# Fitting a minibinder to a sheet edge

The surface covered here, on the gamma subunit of NADH-dependent phenylglyoxylate dehydrogenase, comprises an exposed strand, the helix beside it and neighbouring loops. A 70-residue minibinder lies across all three. All structures and binding outcomes are computed, not measured.

Target: MAQFSRGLLAAGFGGQGILTLGQLVAYTAMNEGRFVTWIPSYGPEMRGGTANCSVVVSDAEIASPVVNHADAVVIMNQPSLEKFEKMVKPGGVLIYNSDLVTYKNPRTDVKVIPVPANSAAAEMGNDKVANVIALGALAEATDLMKPETCLETLKEKLGKKKAQLLELNINAFARGREIARNASR

Starting binder: MWWVAIRGPGDKDAQSFPAESEEWGLKAKAQIEEKVAAGVPVFKPPISDEEEQEIIYANPPPLVIYVEER

Predicted starting complex, target first:
């Protein structure tokens, strides 16, 4: 019997919301009734330091919460590209923030999706949604989760404040999906 | 500096984050173990950003959690 199992590594600077992005994927997996782990890793420098998280989503018991060979990676800064590019499986997906990351020699055995997350967030009037744009791109480009479940999870977890901020997050997610859809063409 | 590290039983590498002391790390380990047994998010490590952090599990594997000085 075929078994659905996926690994995600998401990495960037502290303060870019990369850990929150991974948590939203994990909560989406829970809402879809899957087994999941999410575990952070970071150093003593919170702002300006690197951070990453490992997310495993599966229809069966998870053997390890550590992702050594990922189905998808999300890379939000240059040091993370250098460290994690090699960890994506052939046939997997590599999403990177093209506003902050220069990827001169992209792998040809994976789907590479540049997302100008900071520029897109700025066009929407709020720099803080760059991670939601990246999340939308992830949802569109992979089979980690259903995009509609991810959107509902986003509303649930991030929509506690003003209605304006909720609508902004919805639009940022949609923009990220559009970016990934267009890059695939 | 003290660290909390988390991996599966067969893993060589671990995910890790700083602990302000050995005692804090051991308390964090115990809290994670207790919450994993209860099936809930177990821990919000301190981060200087505004990001909210939880260790998230739904039917997790057996975990090896340890505190070490590096």
């Amino acid at each position: 019997m075929a078994q659905f199992s996926r690994g995600l590594l998401a990495a960037g600077f502290g303060g870019q919301g990369i850990l929150t992005l991974g948590q939203l994927v994990a909560y989406t997996a829970m809402n879809e009734g899957r087994f999941v782990t999410w575990i952070p890793s970071y150093g003593p420098e919170m702002r300006g330091g690197t951070a990453n998280c490992s997310v495993v989503v599966s229809d069966a018991e998870i053997a390890s919460p550590v992702v050594n060979h990922a189905d998808a990676v999300v890379i939000m800064n240059q040091p993370s590209l250098e460290k994690f590019e090699k960890m994506v499986k052939p046939g997997g997906v590599l999403i990177y923030n093209s506003d902050l990351v220069t990827y001169k020699n992209p792998r040809t055995d994976v789907k590479v999706i540049p997302v100008p997350a900071n520029s897109a967030a700025a066009e929407m009037g709020n720099d803080k949604v760059a991670n939601v744009i990246a999340l939308g791109a992830l949802a569109e480009a992979t089979d980690l989760m259903k995009p509609e479940t991810c959107l509902e999870t986003l509303k649930e977890k991030l929509g506690k404040k003003k209605a304006q901020l909720l609508e902004l997050n919805i639009n940022a997610f949609a923009r990220g999906r559009e970016i990934a859809r267009n890059a695939s063409r | 500096m003290w660290w909390v590290a988390i991996r599966g039983p067969g893993d060589k590498d671990a995910q890790s984050f700083p602990a302000e002391s050995e005692e804090w790390g051991l308390k964090a380990k115990a809290q994670i173990e207790e919450k994993v047994a209860a099936g809930v998010p177990v821990f919000k490590p301190p981060i200087s950003d505004e990001e909210e952090q939880e260790i998230i599990y739904a039917n997790p594997p057996p975990l090896v959690i340890y505190v070490e000085e590096r």

Each variant modifies the incumbent, the best design so far. Substituted residues belong to the binder, and the residues they contact belong to the target.

## 1. Q15R/P60K/P61S

Gln15 rests on Ile39 and Ser41 and hydrogen-bonds to Asn52 and Ser54. Loop residue Pro60 grazes Thr37, while Pro61 contacts Thr37 and Ile62 through Pro65.

Predicted affinity improves greatly, making this the incumbent. Arg15 adds Val66, Lys60 meets Glu61, and Ser61 hydrogen-bonds to Ile62's backbone. Charge pairing and a freer loop may both help.

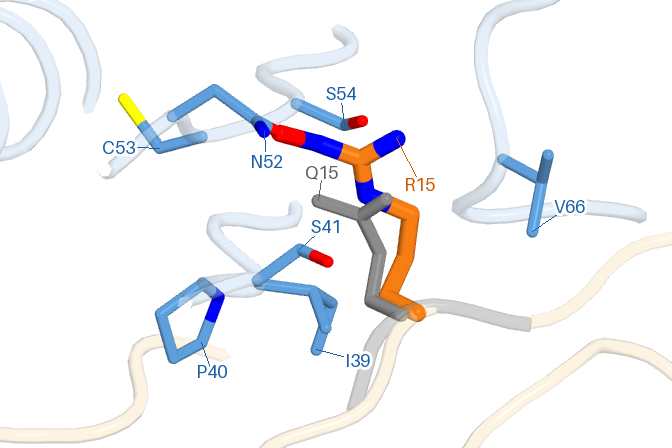
Q15R near target Ile39, Asn52, Ser54 and Val66, with the old side chain gray, the new orange and the target blue. Here and below, any dashes link polar atoms that lie close in one sampled model; a bond that most other predictions lack is treated as absent in the text.

## 2. W3Y/D49E

Trp3, in the first strand, covers Tyr42, Gly43 and Pro44; loop residue Asp49 has no lasting contact.

With these substitutions, the target is expected to be held far more weakly. No reliable pose emerges, so contacts cannot explain why.

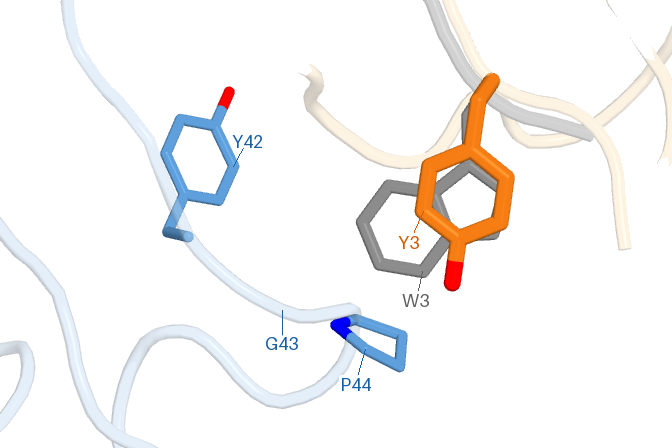
W3Y overlaid on the earlier pose, beside target Tyr42, Gly43 and Pro44.

## 3. D11Q/S48V

Both positions lie in loops. Asp11 hydrogen-bonds to Ser64 and touches Val66, whereas Ser48 has no steady partner.

The modelled interaction is weaker than the incumbent's. Val48 only brushes Tyr42, and Gln11 touches Ser64 without the hydrogen bond, a plausible cost.

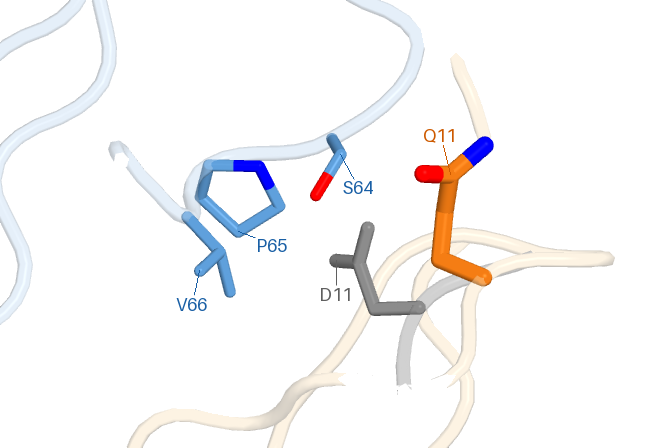
D11Q beside target Ser64, Pro65 and Val66.

## 4. E50P/I55T

Loop residue Glu50 makes no persistent contact; Ile55, in the fourth strand, skims Trp38 and Ile39.

Computationally, this variant binds much less favorably, and its placement is uncertain. Proline may distort the approach to the strand, or threonine may offer too little nonpolar surface.

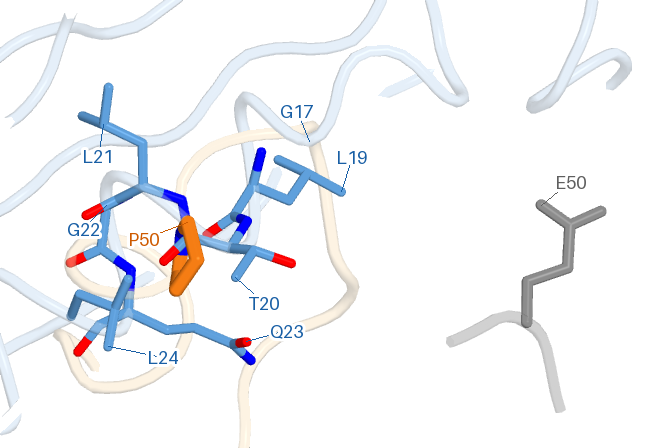
E50P superimposed on the earlier pose, near target Gly17, Leu19 and Gln23.

## 5. W3Y/P45V

Trp3 still covers Tyr42 through Pro44, and Pro45, in the third strand, lacks a stable partner.

Predicted affinity rises sharply, and this becomes the incumbent. Tyr3 makes only light contact and Val45 none that lasts, but binder Gln53, Glu54 and Ile55 gain Pro40, Trp38 and Ile39, respectively. The fourth strand perhaps seats better. Since W3Y is tolerated here, suspicion for variant 2 shifts toward D49E.

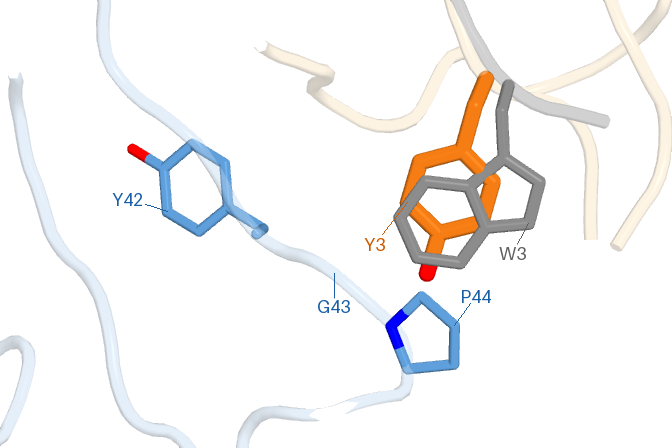
W3Y beside target Tyr42, Gly43 and Pro44.

## 6. D13E/E54S/I56P

Loop residue Asp13 grazes Val66 and Asn68. Glu54 hydrogen-bonds to Gln23 and Tyr27. Ile56 nestles among Gln23, Ala26, Tyr27 and Trp38, pairing with Trp38's backbone.

The predicted grip is far weaker, with no dependable pose. Proline lacks the amide hydrogen used in strand pairing, making it the likeliest culprit of the three.

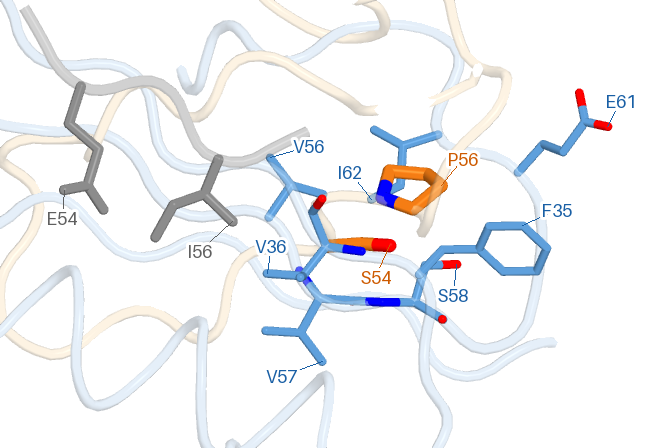
I56P/E54S overlaid on the earlier pose, with target Phe35, Val36, Glu61 and Ile62 drawn.

## 7. R15S/A58R

Arg15 spans Ile39, Ser41 and Val66 and hydrogen-bonds to Asn52 and Ser54. Ala58 touches Met30 and pairs with Val36's backbone.

The modelled interaction roughly matches the incumbent's, which stays. Ser15 retains only Ile39, while Arg58 adds hydrogen bonds to the backbone of Gly33 and Arg34. Gains may offset losses, or neither may matter much.

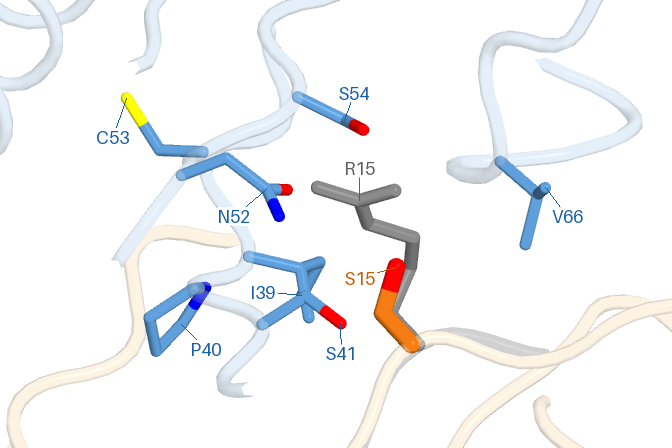
R15S near target Ile39, Ser41, Asn52 and Ser54.

## 8. R15V/Y57V

Arg15 has the same partners, and Tyr57, in the fourth strand, lies against Thr37.

Computed binding is comparable, so the incumbent remains. Val15 keeps only Ile39, and Val57 brushes Val36 and Thr37. Arginine's hydrogen bonds look dispensable, although binder Tyr3's new bond to Glu45 may compensate.

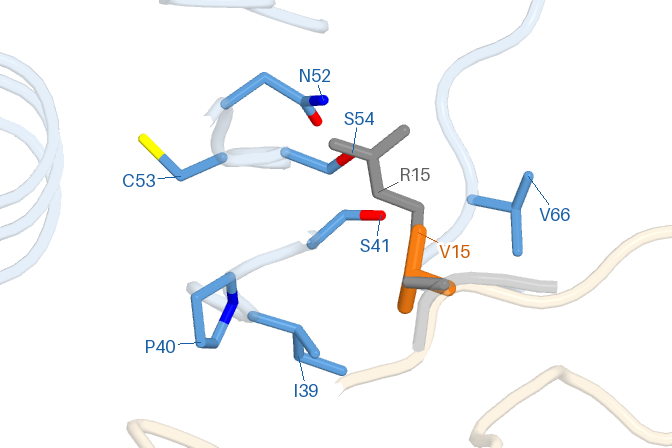
R15V near target Ile39, Ser41, Asn52 and Ser54.

## 9. E54Y/I55Y/A58M

Along the fourth strand, Glu54 hydrogen-bonds to Gln23 and Tyr27, Ile55 contacts Ile39, and Ala58 meets Met30.

Predicted affinity is severely compromised. Tyr54 touches Trp38 but loses both hydrogen bonds, Tyr55 shifts to Pro40, and Met58 keeps alanine's contacts. Lost polar anchoring and added bulk could each contribute.

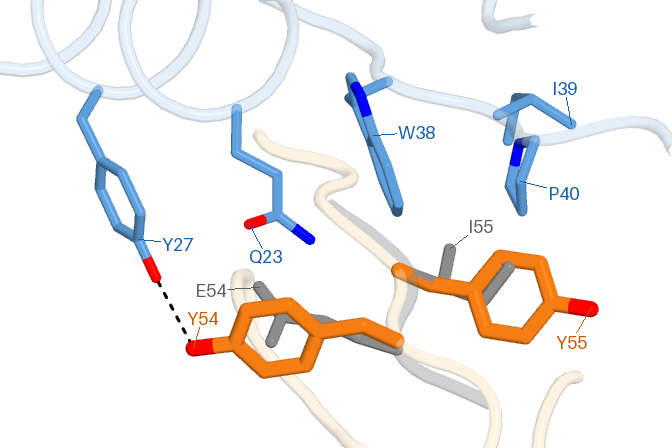
E54Y/I55Y beside target Gln23, Tyr27, Trp38, Ile39 and Pro40.

## 10. P18I/Y57N

Pro18, in the second strand, leans on Tyr42, and Tyr57 on Thr37.

The target should be held much more weakly, according to a prediction that yields no trustworthy pose. Asparagine suits strands poorly, and losing proline could loosen the second strand; neither effect is isolated.

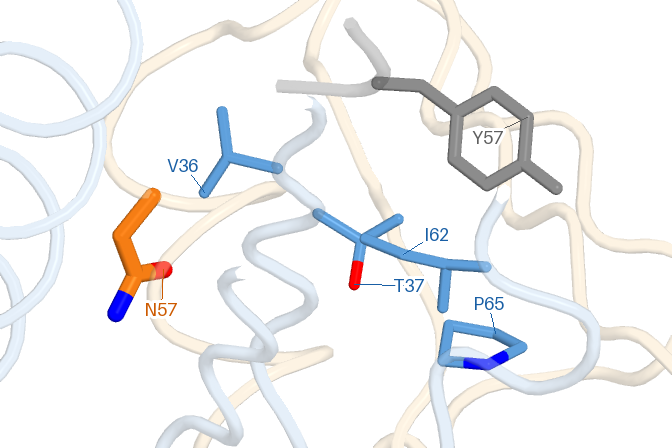
Y57N placed on the earlier pose, near target Val36, Thr37, Ile62 and Pro65.

## 11. G8S/N59Q

Loop residue Gly8 skims Ala63 and Pro65. Asn59, just past the fourth strand, contacts Thr37 and hydrogen-bonds to Ile62's backbone.

The computed interaction falls below the incumbent's. Ser8 gains a bond to Ala63's backbone, and Gln59 trades Thr37 for Phe35. Binder Lys60 loses Glu61 and binder Ser61 its bond to Ile62, suggesting a displaced loop.

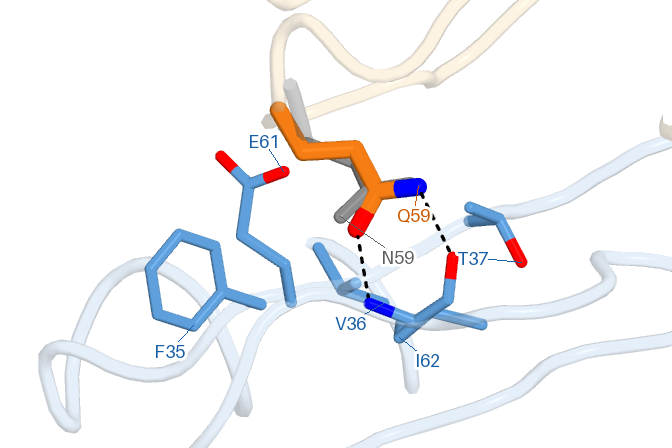
N59Q among target Phe35, Thr37, Glu61 and Ile62.

## 12. E54D/I56V

Glu54 hydrogen-bonds to the helix at Gln23 and Tyr27, while Ile56 sits between that helix and Trp38.

Computationally, this variant binds about as well, and the incumbent stands. Asp54 keeps Gln23 and Trp38; Val56 keeps Ala26, Trp38 and the backbone pairing. Both lose Tyr27, so preserved chemistry seems to matter more than full reach.

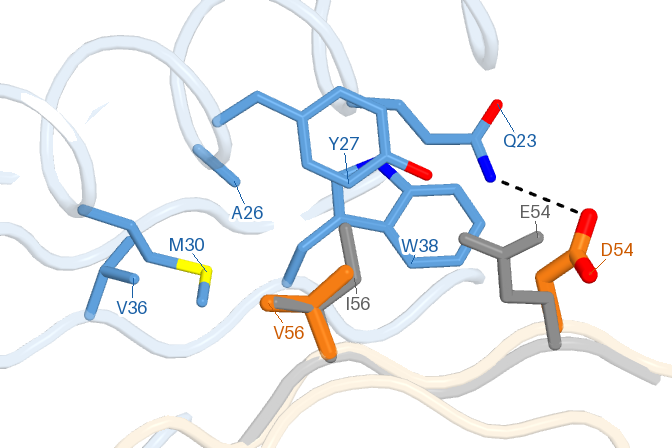
I56V/E54D beside target Gln23, Ala26, Tyr27 and Trp38.

## 13. Y57W/K60A

Tyr57 rests on Thr37, and Lys60 on Glu61.

Predicted affinity is essentially unaltered, and neither substitution is kept. Trp57 extends to Ile39 and Pro65, while Ala60 still touches Glu61. Unless the effects cancel, neither a larger ring nor the positive charge matters much.

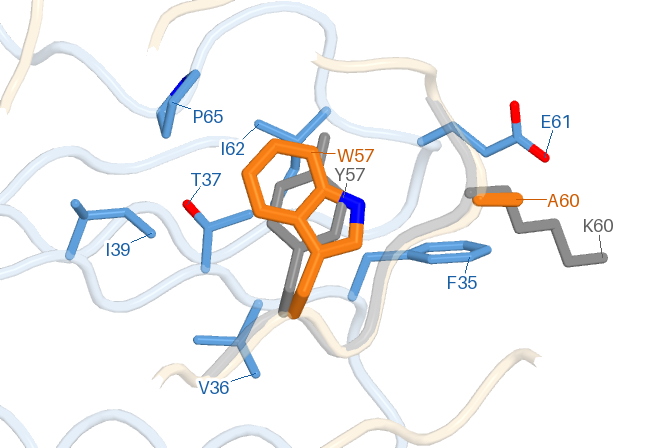
Y57W/K60A near target Thr37, Ile39, Glu61 and Pro65.

## 14. R15F/S61A

Arg15 lies across Ile39 and Val66, bonding to Asn52 and Ser54. Ser61 hydrogen-bonds to Glu61 and Ile62's backbone.

The target is expected to be held about equally tightly, leaving the incumbent in place. Phe15 loses the hydrogen bonds but adds Pro40 and Pro65; Ala61 bonds to Glu61 only through its own backbone. Broader packing may balance the polar losses.

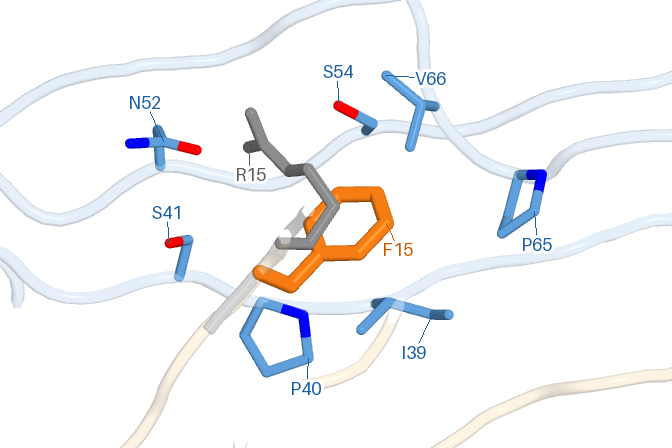
R15F among target Ile39, Pro40, Pro65 and Val66.

## 15. R15L/N59V

Arg15 again contacts Ile39, Val66, Asn52 and Ser54. Asn59 touches Thr37 and Ile62, hydrogen-bonding to the latter's backbone.

The modelled interaction is stronger than the incumbent's, and both substitutions are adopted. Leu15 covers Ile39, Ser41, Ser54 and Val66, while Val59 fits against Phe35, Thr37 and Ile62. Both give up hydrogen bonds, and nonpolar packing probably suits these largely hydrophobic patches, though their shares cannot be separated.

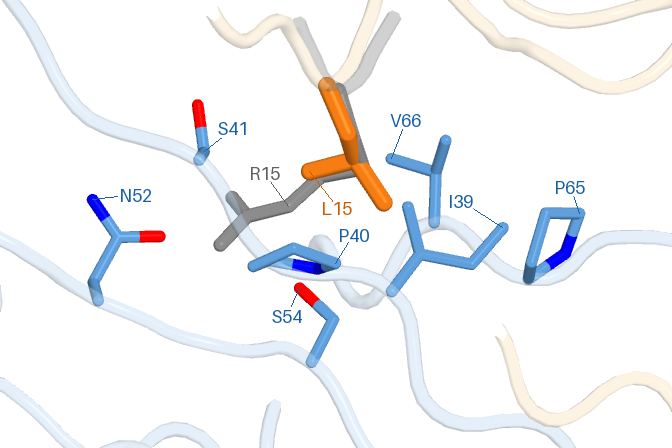
R15L among target Ile39, Ser41, Ser54 and Val66.

## What this target wants

Variant 15 is the best overall, carrying W3Y/Q15L/P45V/N59V/P60K/P61S. It has a confidently modelled interface and is predicted to bind far better than the starting design.

Final binder: MWYVAIRGPGDKDALSFPAESEEWGLKAKAQIEEKVAAGVPVFKVPISDEEEQEIIYAVKSPLVIYVEER

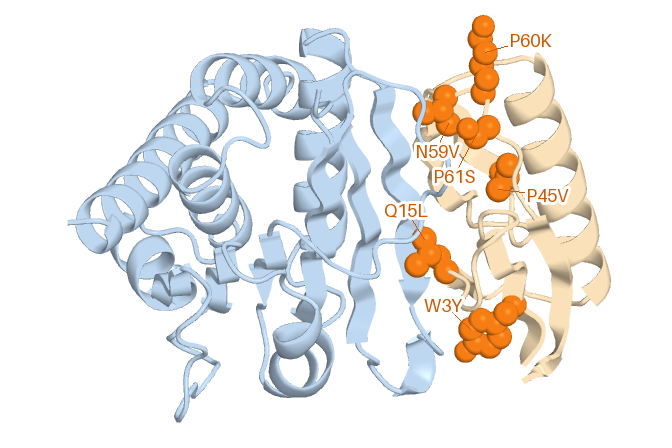
The final complex, with the target pale blue, the binder pale orange and substituted side chains as orange spheres.

The predictions favor backbone pairing along the target's exposed strand: binder Ser16 with Tyr42, Ile56 with Trp38, and Ala58 with Val36. Around this, they favor an acid at binder position 54 facing Gln23, a branched hydrophobe at 56 against Ala26 and Trp38, and Asp11 bonding to Ser64.

Binder position 15 is permissive, but leucine there with valine at 59 does best. Position 57 accepts aromatics or valine, and the preferred designs replace the prolines at 45, 60 and 61.

Changes to avoid, all tested only in combination, include proline at 50 or 56, tyrosines at 54 and 55, and asparagine at 57 with the loss of Pro18. Even binder loop positions without steady contacts, such as 49, deserve caution.